Designing a nanobody against an N-acetyltransferase domain-containing protein

The target is an N-acetyltransferase domain-containing protein, possibly a single domain of it, with this sequence: MTELTFRDALPADIPTMLMLSHAGDPRGSDTPPLDPASLEDPRYRAAFDAITADPNHRLIVAERSGEVVGTLQISILPGLPRFGMSRGLLENVHIRADQRGNGLGSAMVLWAIERCREAGCGIVQLTSNKVRLDAHRFYRKLGFEPSHEGFKLML

The starting nanobody (VHH), numbered sequentially like the target and not by an antibody scheme, is: QVQLQESGGGLVQPGGSLRLSCAASGLTSSIFAMGWFRQAPGKEREFVAMINRISGYTDYADSVKGRFTISRDNGKNTVYLQMDSLKPEDTAVYYCAAEVVVRRGPDKLSVETSWGQGTQVTVSS

The predicted pose of the binder on its target:
Amino acid sequence: MTELTFRDALPADIPTMLMLSHAGDPRGSDTPPLDPASLEDPRYRAAFDAITADPNHRLIVAERSGEVVGTLQISILPGLPRFGMSRGLLENVHIRADQRGNGLGSAMVLWAIERCREAGCGIVQLTSNKVRLDAHRFYRKLGFEPSHEGFKLML
Amino acid sequence: QVQLQESGGGLVQPGGSLRLSCAASGLTSSIFAMGWFRQAPGKEREFVAMINRISGYTDYADSVKGRFTISRDNGKNTVYLQMDSLKPEDTAVYYCAAEVVVRRGPDKLSVETSWGQGTQVTVSS
Repeated sequence: MTELTFRDALPADIPTMLMLSHAGDPRGSDTPPLDPASLEDPRYRAAFDAITADPNHRLIVAERSGEVVGTLQISILPGLPRFGMSRGLLENVHIRADQRGNGLGSAMVLWAIERCREAGCGIVQLTSNKVRLDAHRFYRKLGFEPSHEGFKLML
Repeated sequence: QVQLQESGGGLVQPGGSLRLSCAASGLTSSIFAMGWFRQAPGKEREFVAMINRISGYTDYADSVKGRFTISRDNGKNTVYLQMDSLKPEDTAVYYCAAEVVVRRGPDKLSVETSWGQGTQVTVSS
């Protein structure tokens, strides 16, 4: 059975969440090796604390058979237009590589969508790297529409 | 539970057409996508086409693009596969599939595939 159990992340999950993010880097095999010492950088704990102190953000881990196999961040974005409609934002969606291709990614994103609906969001949004065509098909299969462009400016 | 019933298979000449239907029943509100797979003798089951139940987004295997069209009824519990310009290579058992959300609590979820029994499509002179 491929059931996932979801929970809010704890500080002890930070190294696992970072390793999942690194393994899912869109550069694939061109991704620089992960430096283990970087996992202990105090800036990660500071970011974790900032995120979890804000009720509009949740860091989530997905477990299978007692192991963390996936992670994402859910943000609830208040908005003024459309009678104050809130929007859900999904970021850093990663499944452990040995767990991909068996519906776990779909389960995680569908679970997150429901959490956004329960929070009163009228839409759920995300961005995906343009080079990840399989990720685009994945989100389209789940009902997301690529209706907008994402713009990034490095500072 | 979700149950799937296929129909519309048969024998057809190369270049001909068939339309497959799949009706879903049971807990159909748990379905988020439906589609078709096929399995030729001695081969693995392969993806053919899918449609998202709500948005209507479709995707196809490269081998059938331009020849097959998946669609759904207004109730969104029946999907169709229109198969045109059929080739002998399309000979297979065609299975309807539904992607189903299974919830066992607010923080426990899986996605499972429900399968139909299959319908034979044979393309031969």

All structures and binding effects described here are predicted by computation, not measured in a laboratory.

1. The P106R variant, mutated in CDR3, is predicted to bind more strongly than the starting nanobody. The proline's backbone hydrogen-bonds to W111 and R115 on a target helix. Arginine keeps these bonds and adds a salt bridge to target E118, although it also brings positive charge near the target's R58 and R115. The new ion pair probably outweighs that repulsion. This variant becomes the working design.

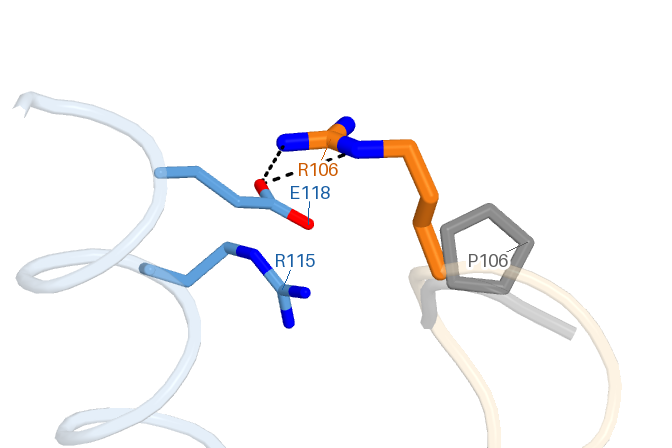
P106R beside target R115 and E118, with the old side chain in gray, the new one in orange and target residues in blue. In every panel, a dashed line is a polar contact in that particular model; the discussion ignores those that don't recur across predictions.

2. F32V in CDR1, when placed in the working design, is predicted to be highly unfavorable to binding. Phenylalanine lies against the target's L110, K141 and L142, whereas the shorter valine reaches only L110. Farther away, binder R104 loses its salt bridge to target E3. In this sequence, the ring's coverage of the target helices appears hard to replace, and the mutation is set aside.

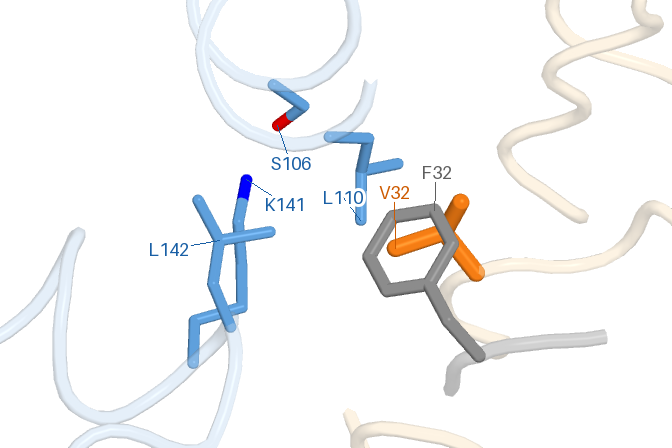
F32V with target S106, L110, K141 and L142.

3. Once K108T is introduced in CDR3, the nanobody is expected to be neither a tighter nor a weaker binder. Lysine rests against E3 and T5 on a target strand. Threonine still touches E3 and forms a hydrogen bond to T5. The lysine makes no salt bridge, which may explain why its charge is dispensable. The working design keeps K108.

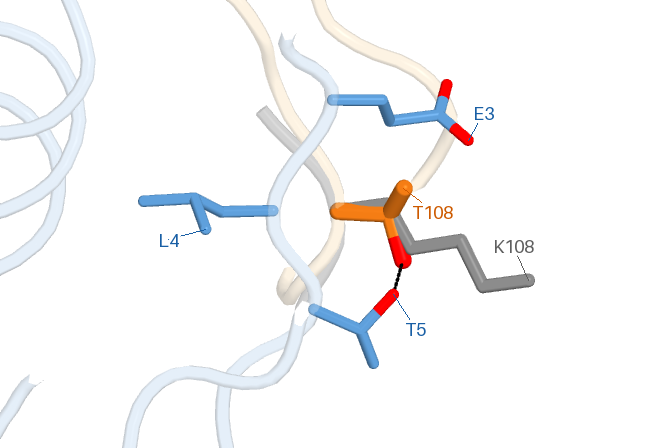
K108T with target E3, L4 and T5.

4. With N52S in CDR2, the modelled association with the target improves. Serine preserves the asparagine's hydrogen bond to the backbone of target K141 and also fits closely against that residue. Binder A33 now meets K141 and binder I54 meets target L142, although binder Y57 loses its contact with K141. The smaller side chain probably lets CDR1 and CDR2 settle more closely around the end of this helix. N52S joins P106R in the working design.

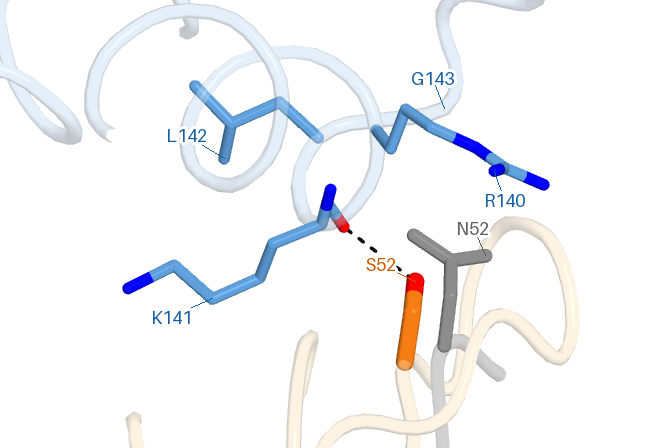
N52S with target R140, K141, L142 and G143.

5. The next design carries S110R in CDR3, and its predicted affinity matches that of the working design. Both serine and arginine touch target E3. An arginine beside a glutamate might be expected to form a salt bridge, but none appears, so proximity of opposite charges is evidently not enough. The serine stays.

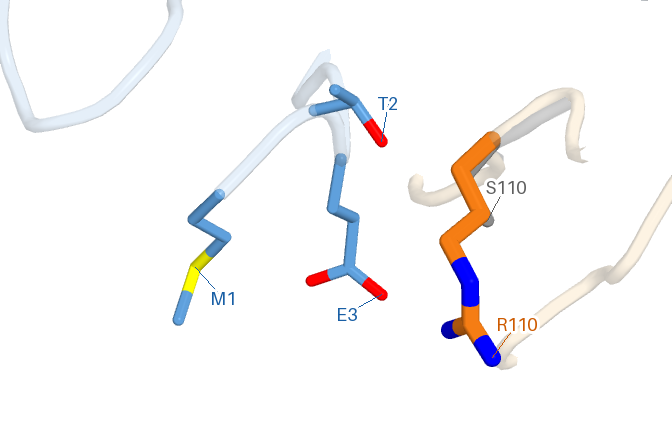
S110R with target M1, T2 and E3.

6. Next to the working design, the F32G variant is computed to bind the target less well. The CDR1 phenylalanine now covers target S106, L110 and L142, while glycine makes no lasting contact. Binder I54 also leaves target G143, and binder R104 loses its salt bridge to target E3. Removing the side chain altogether probably leaves a nonpolar patch uncovered and may loosen the loop. Glycine is not adopted.

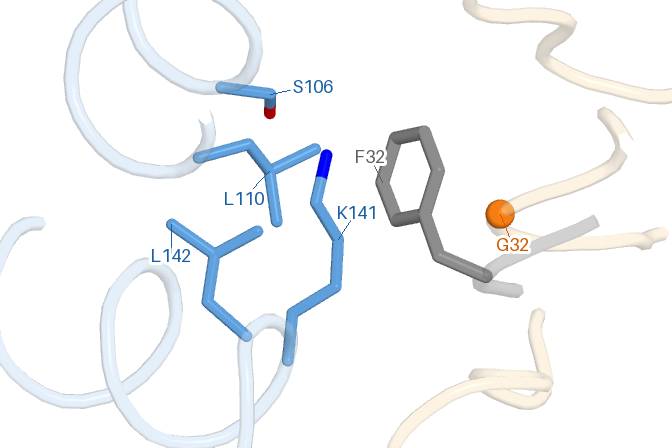
F32G with target S106, L110, K141 and L142.

7. The L109I variant is expected to show binding on par with the working design. This CDR3 residue pairs its backbone with that of target L4, while its side chain sits against the target's A107 and W111. Isoleucine does the same and also reaches target F6. The nonpolar site between strand and helix seems to accept either isomer, and leucine is retained.

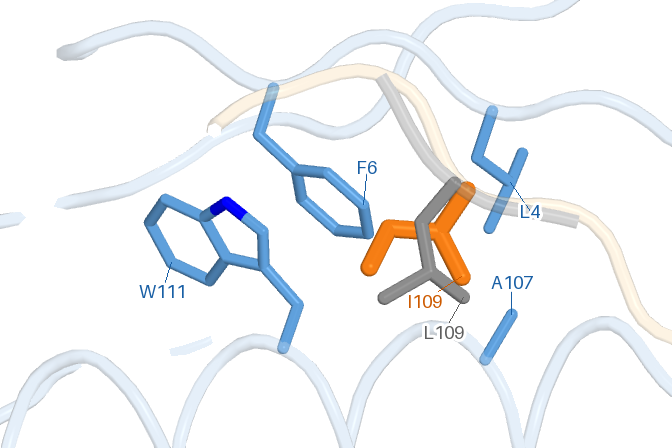
L109I with target L4, F6, A107 and W111.

8. In the prediction, K108V is inconsequential for binding, yet its contacts differ greatly. Lysine lies along the target strand at E3 and T5, whereas valine meets the helix at target A107, L110 and W111. Binder L109 now touches target E3, and binder R106 loses its backbone hydrogen bond to W111 while moving away from target R58 and R115. CDR3 appears to rearrange, with gains and losses that roughly cancel. The working design is unchanged.

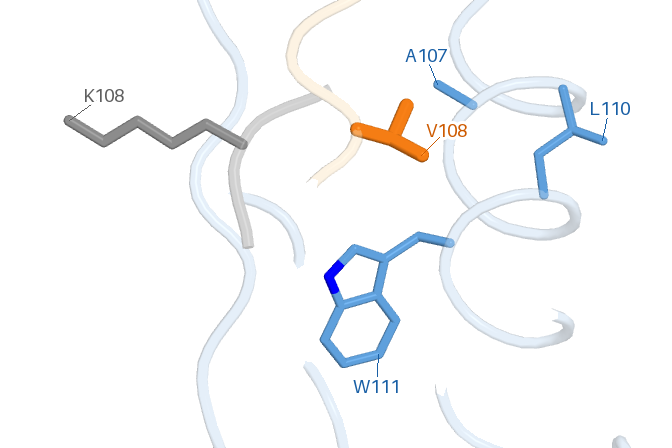
K108V with target A107, L110 and W111, the old binder being superimposed on the new pose.

9. Once R103K is introduced in CDR3, the nanobody is predicted to bind about as tightly as before. Arginine only grazes target L110, and lysine sits near the similarly charged target R115. Small contacts shift elsewhere, with binder V101 reaching target A107 and binder R104 losing its salt bridge to target E3. Neither side chain at position 103 seems to contribute much, and the arginine remains.

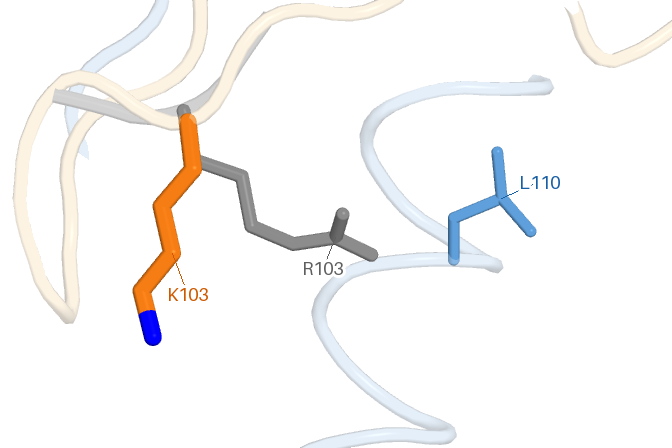
R103K with target L110.

10. With I54R in CDR2, the computed association with the target holds. Isoleucine touches the target's L142 and G143. Arginine keeps only the G143 contact and approaches the positive charge of target R117, while binder S55 loses a hydrogen bond to the backbone of target R140. These changes look unfavorable, so the contacts do not explain the even outcome. The mutation is not carried forward.

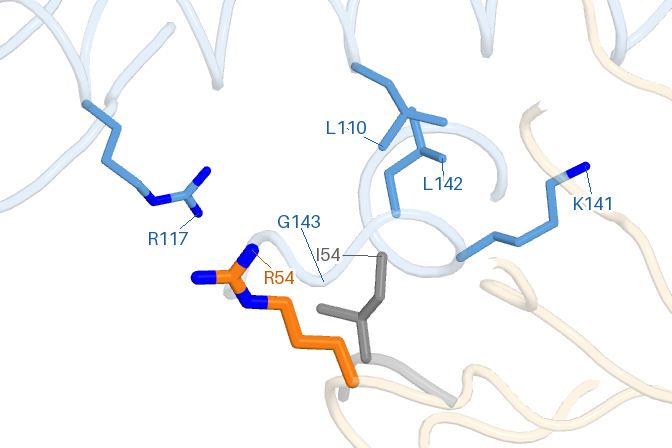
I54R with target L110, R117, K141, L142 and G143.

11. F32V is now placed in the design containing S52, and predicted affinity increases relative to the working design. Valine only brushes target L110, K141 and L142, giving up the phenylalanine's firmer contacts with S106, L110 and L142. The gains lie elsewhere: binder S55 hydrogen-bonds to the backbone of K141, binder Y57 regains contact with K141, and binder E99 hydrogen-bonds to target S106. Among the losses is the salt bridge from binder R104 to target E3. This design differs from design 2 only by N52S, so the effect of valine depends on position 52. Perhaps the two smaller residues together allow a closer fit around K141, with valine keeping some nonpolar bulk that glycine lacks. F32V enters the working design.

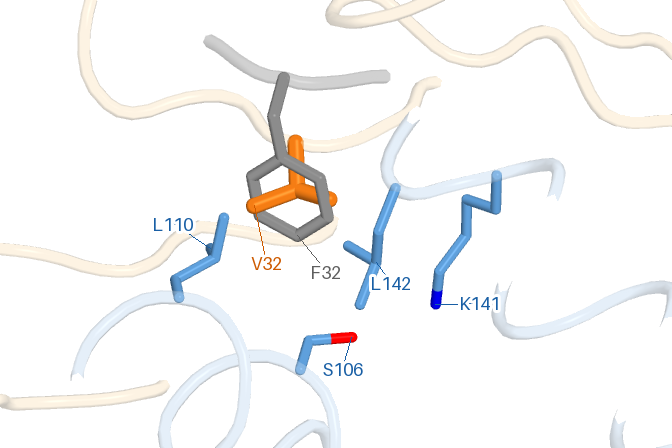
F32V in the design containing S52, with target S106, L110, K141 and L142.

12. Next to the working design, the R103T variant is expected to bind equally well. In the current model, this CDR3 arginine lies close to target R115, and threonine removes that pairing of like charges without making a stable contact of its own. Any repulsion is therefore probably weak. The working design keeps R103.

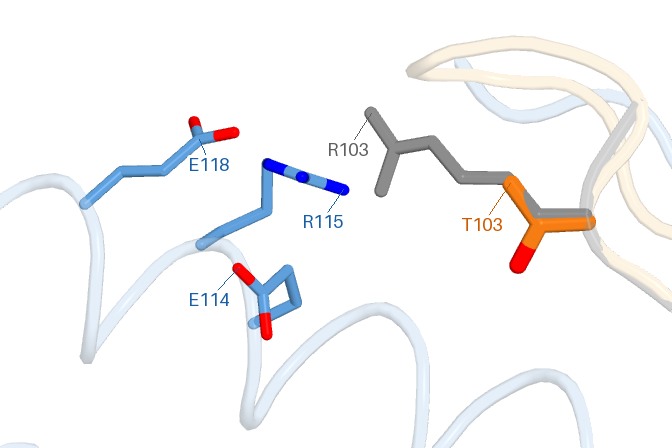
R103T with target E114, R115 and E118.

13. The S52Y variant is predicted to show much weaker binding than the working design. Tyrosine still touches target K141 but lacks the backbone hydrogen bond that both serine and asparagine make. Binder A33 and M50 lose contact with K141, and binder I54 with target L142. A new salt bridge between binder D59 and K141 does not compensate. The ring is probably too bulky for this close approach of CDR2, and serine is kept.

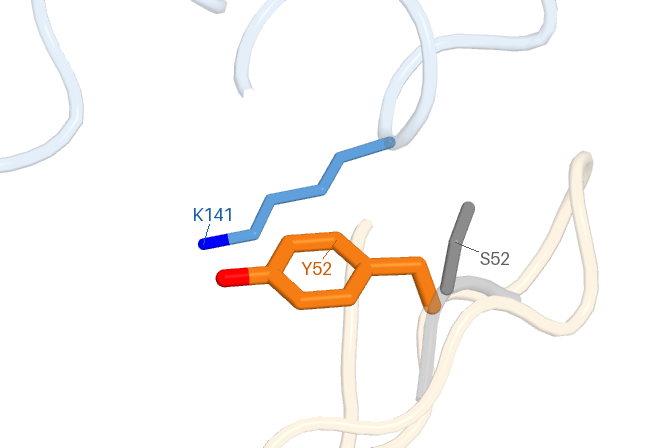
S52Y with target K141.

14. It seems from the model that K108H makes little difference to binding. Lysine touches target E3, whereas histidine hydrogen-bonds to E3 and rests against target T5. Binder S110 also gains a hydrogen bond to E3, while binder V111 loses a contact with target T2. As with threonine and valine at this CDR3 position, different contacts bring no net advantage, and lysine stays.

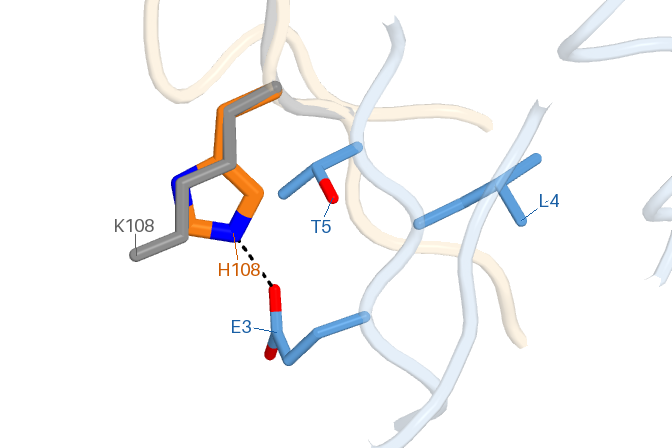
K108H with target E3, L4 and T5.

15. Once V111Y is introduced in CDR3, the nanobody is predicted to be neither tighter nor weaker as a binder. Valine pairs its backbone with target T2 and nestles among the target's T2, G103 and L104. Tyrosine preserves all of this and extends to target L4 and N102. The site evidently has room for a ring, but the added contact brings no clear benefit. Valine is retained.

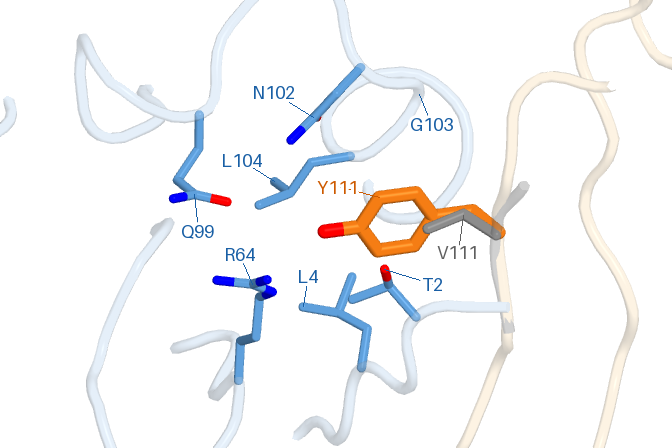
V111Y with target T2, L4, R64, Q99, N102, G103 and L104.

16. With V111L, the modelled association with the target deteriorates. Leucine keeps the backbone pairing with target T2 and the contacts with T2 and G103, but it touches target L4 and A107 instead of L104. Size alone cannot be the cause, since the larger tyrosine is tolerated. Valine and tyrosine both reach target L104, which suggests that shape and this particular contact matter. The working design keeps V111.

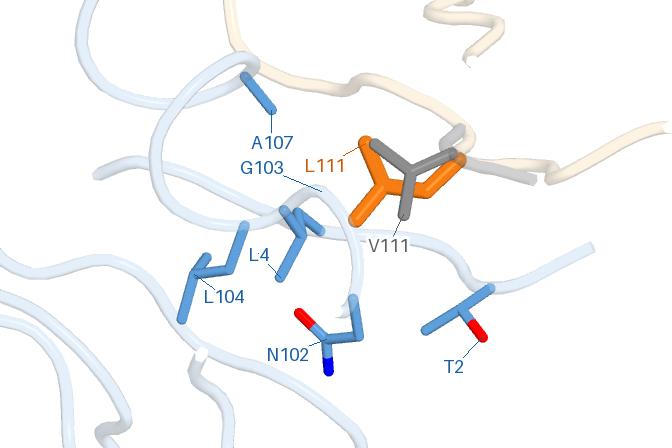
V111L with target T2, L4, N102, G103, L104 and A107.

17. With E99H in CDR3, predicted affinity falls far below that of the working design. Glutamate forms a salt bridge with target K141 and a hydrogen bond with target S106. Histidine makes neither and has only a glancing contact with K141. The likely cause is the loss of a negative partner for this closely surrounded lysine, together with the hydrogen bond. Glutamate remains.

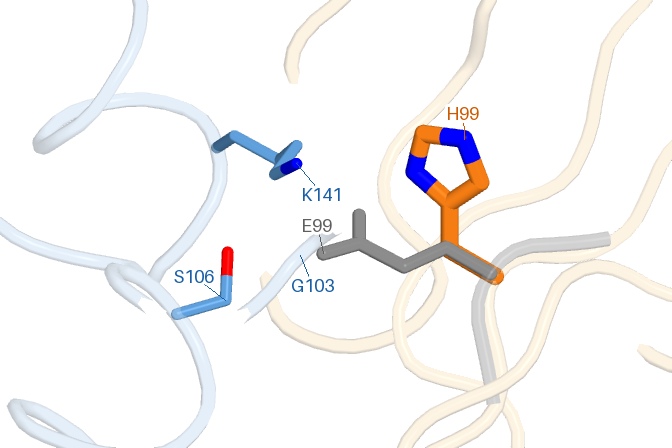
E99H with target G103, S106 and K141.

The best design overall is design 11, which combines F32V, N52S and P106R. It is predicted to bind far better than the starting nanobody, and its interface is modelled with confidence.

Its sequence is: QVQLQESGGGLVQPGGSLRLSCAASGLTSSIVAMGWFRQAPGKEREFVAMISRISGYTDYADSVKGRFTISRDNGKNTVYLQMDSLKPEDTAVYYCAAEVVVRRGRDKLSVETSWGQGTQVTVSS

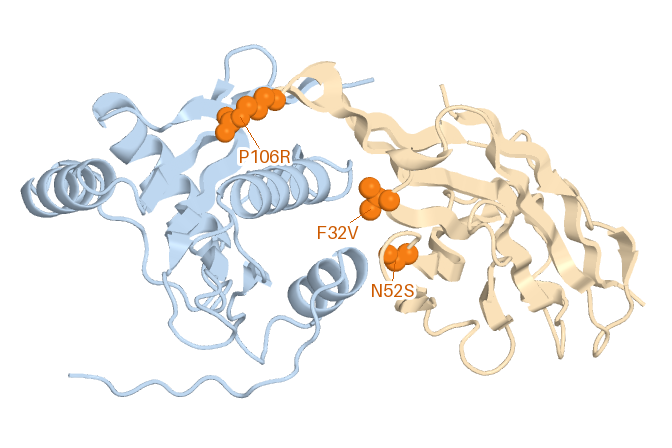
The whole final complex, with the target in pale blue, the binder in pale orange and the side chains that differ from the start as orange spheres.

The predictions favor a binder that closely surrounds target K141. This calls for an acidic side chain at binder position 99 and a small hydrogen-bonding residue, serine, at position 52. Binder A33, M50, S55 and Y57 complete the enclosure, and binder D59 pairs with nearby target R137. At position 32, valine is favored when position 52 is serine, but phenylalanine is much preferred when it is asparagine, so these positions are best chosen together.

The models also favor a CDR3 that runs along the target's N-terminal strand, with the backbones of binder D107, L109 and V111 bonded to target F6, L4 and T2, respectively. Position 109 suits leucine or isoleucine, and position 111 suits valine or tyrosine. At position 106, an arginine that reaches target E118 is preferred to proline. Binder positions 54, 103, 108 and 110 tolerate the substitutions tried but gain nothing clear from them.

The changes to avoid, according to the predictions, are replacing the acid at binder position 99, putting a bulky ring at 52, stripping position 32 down to glycine and placing leucine at 111.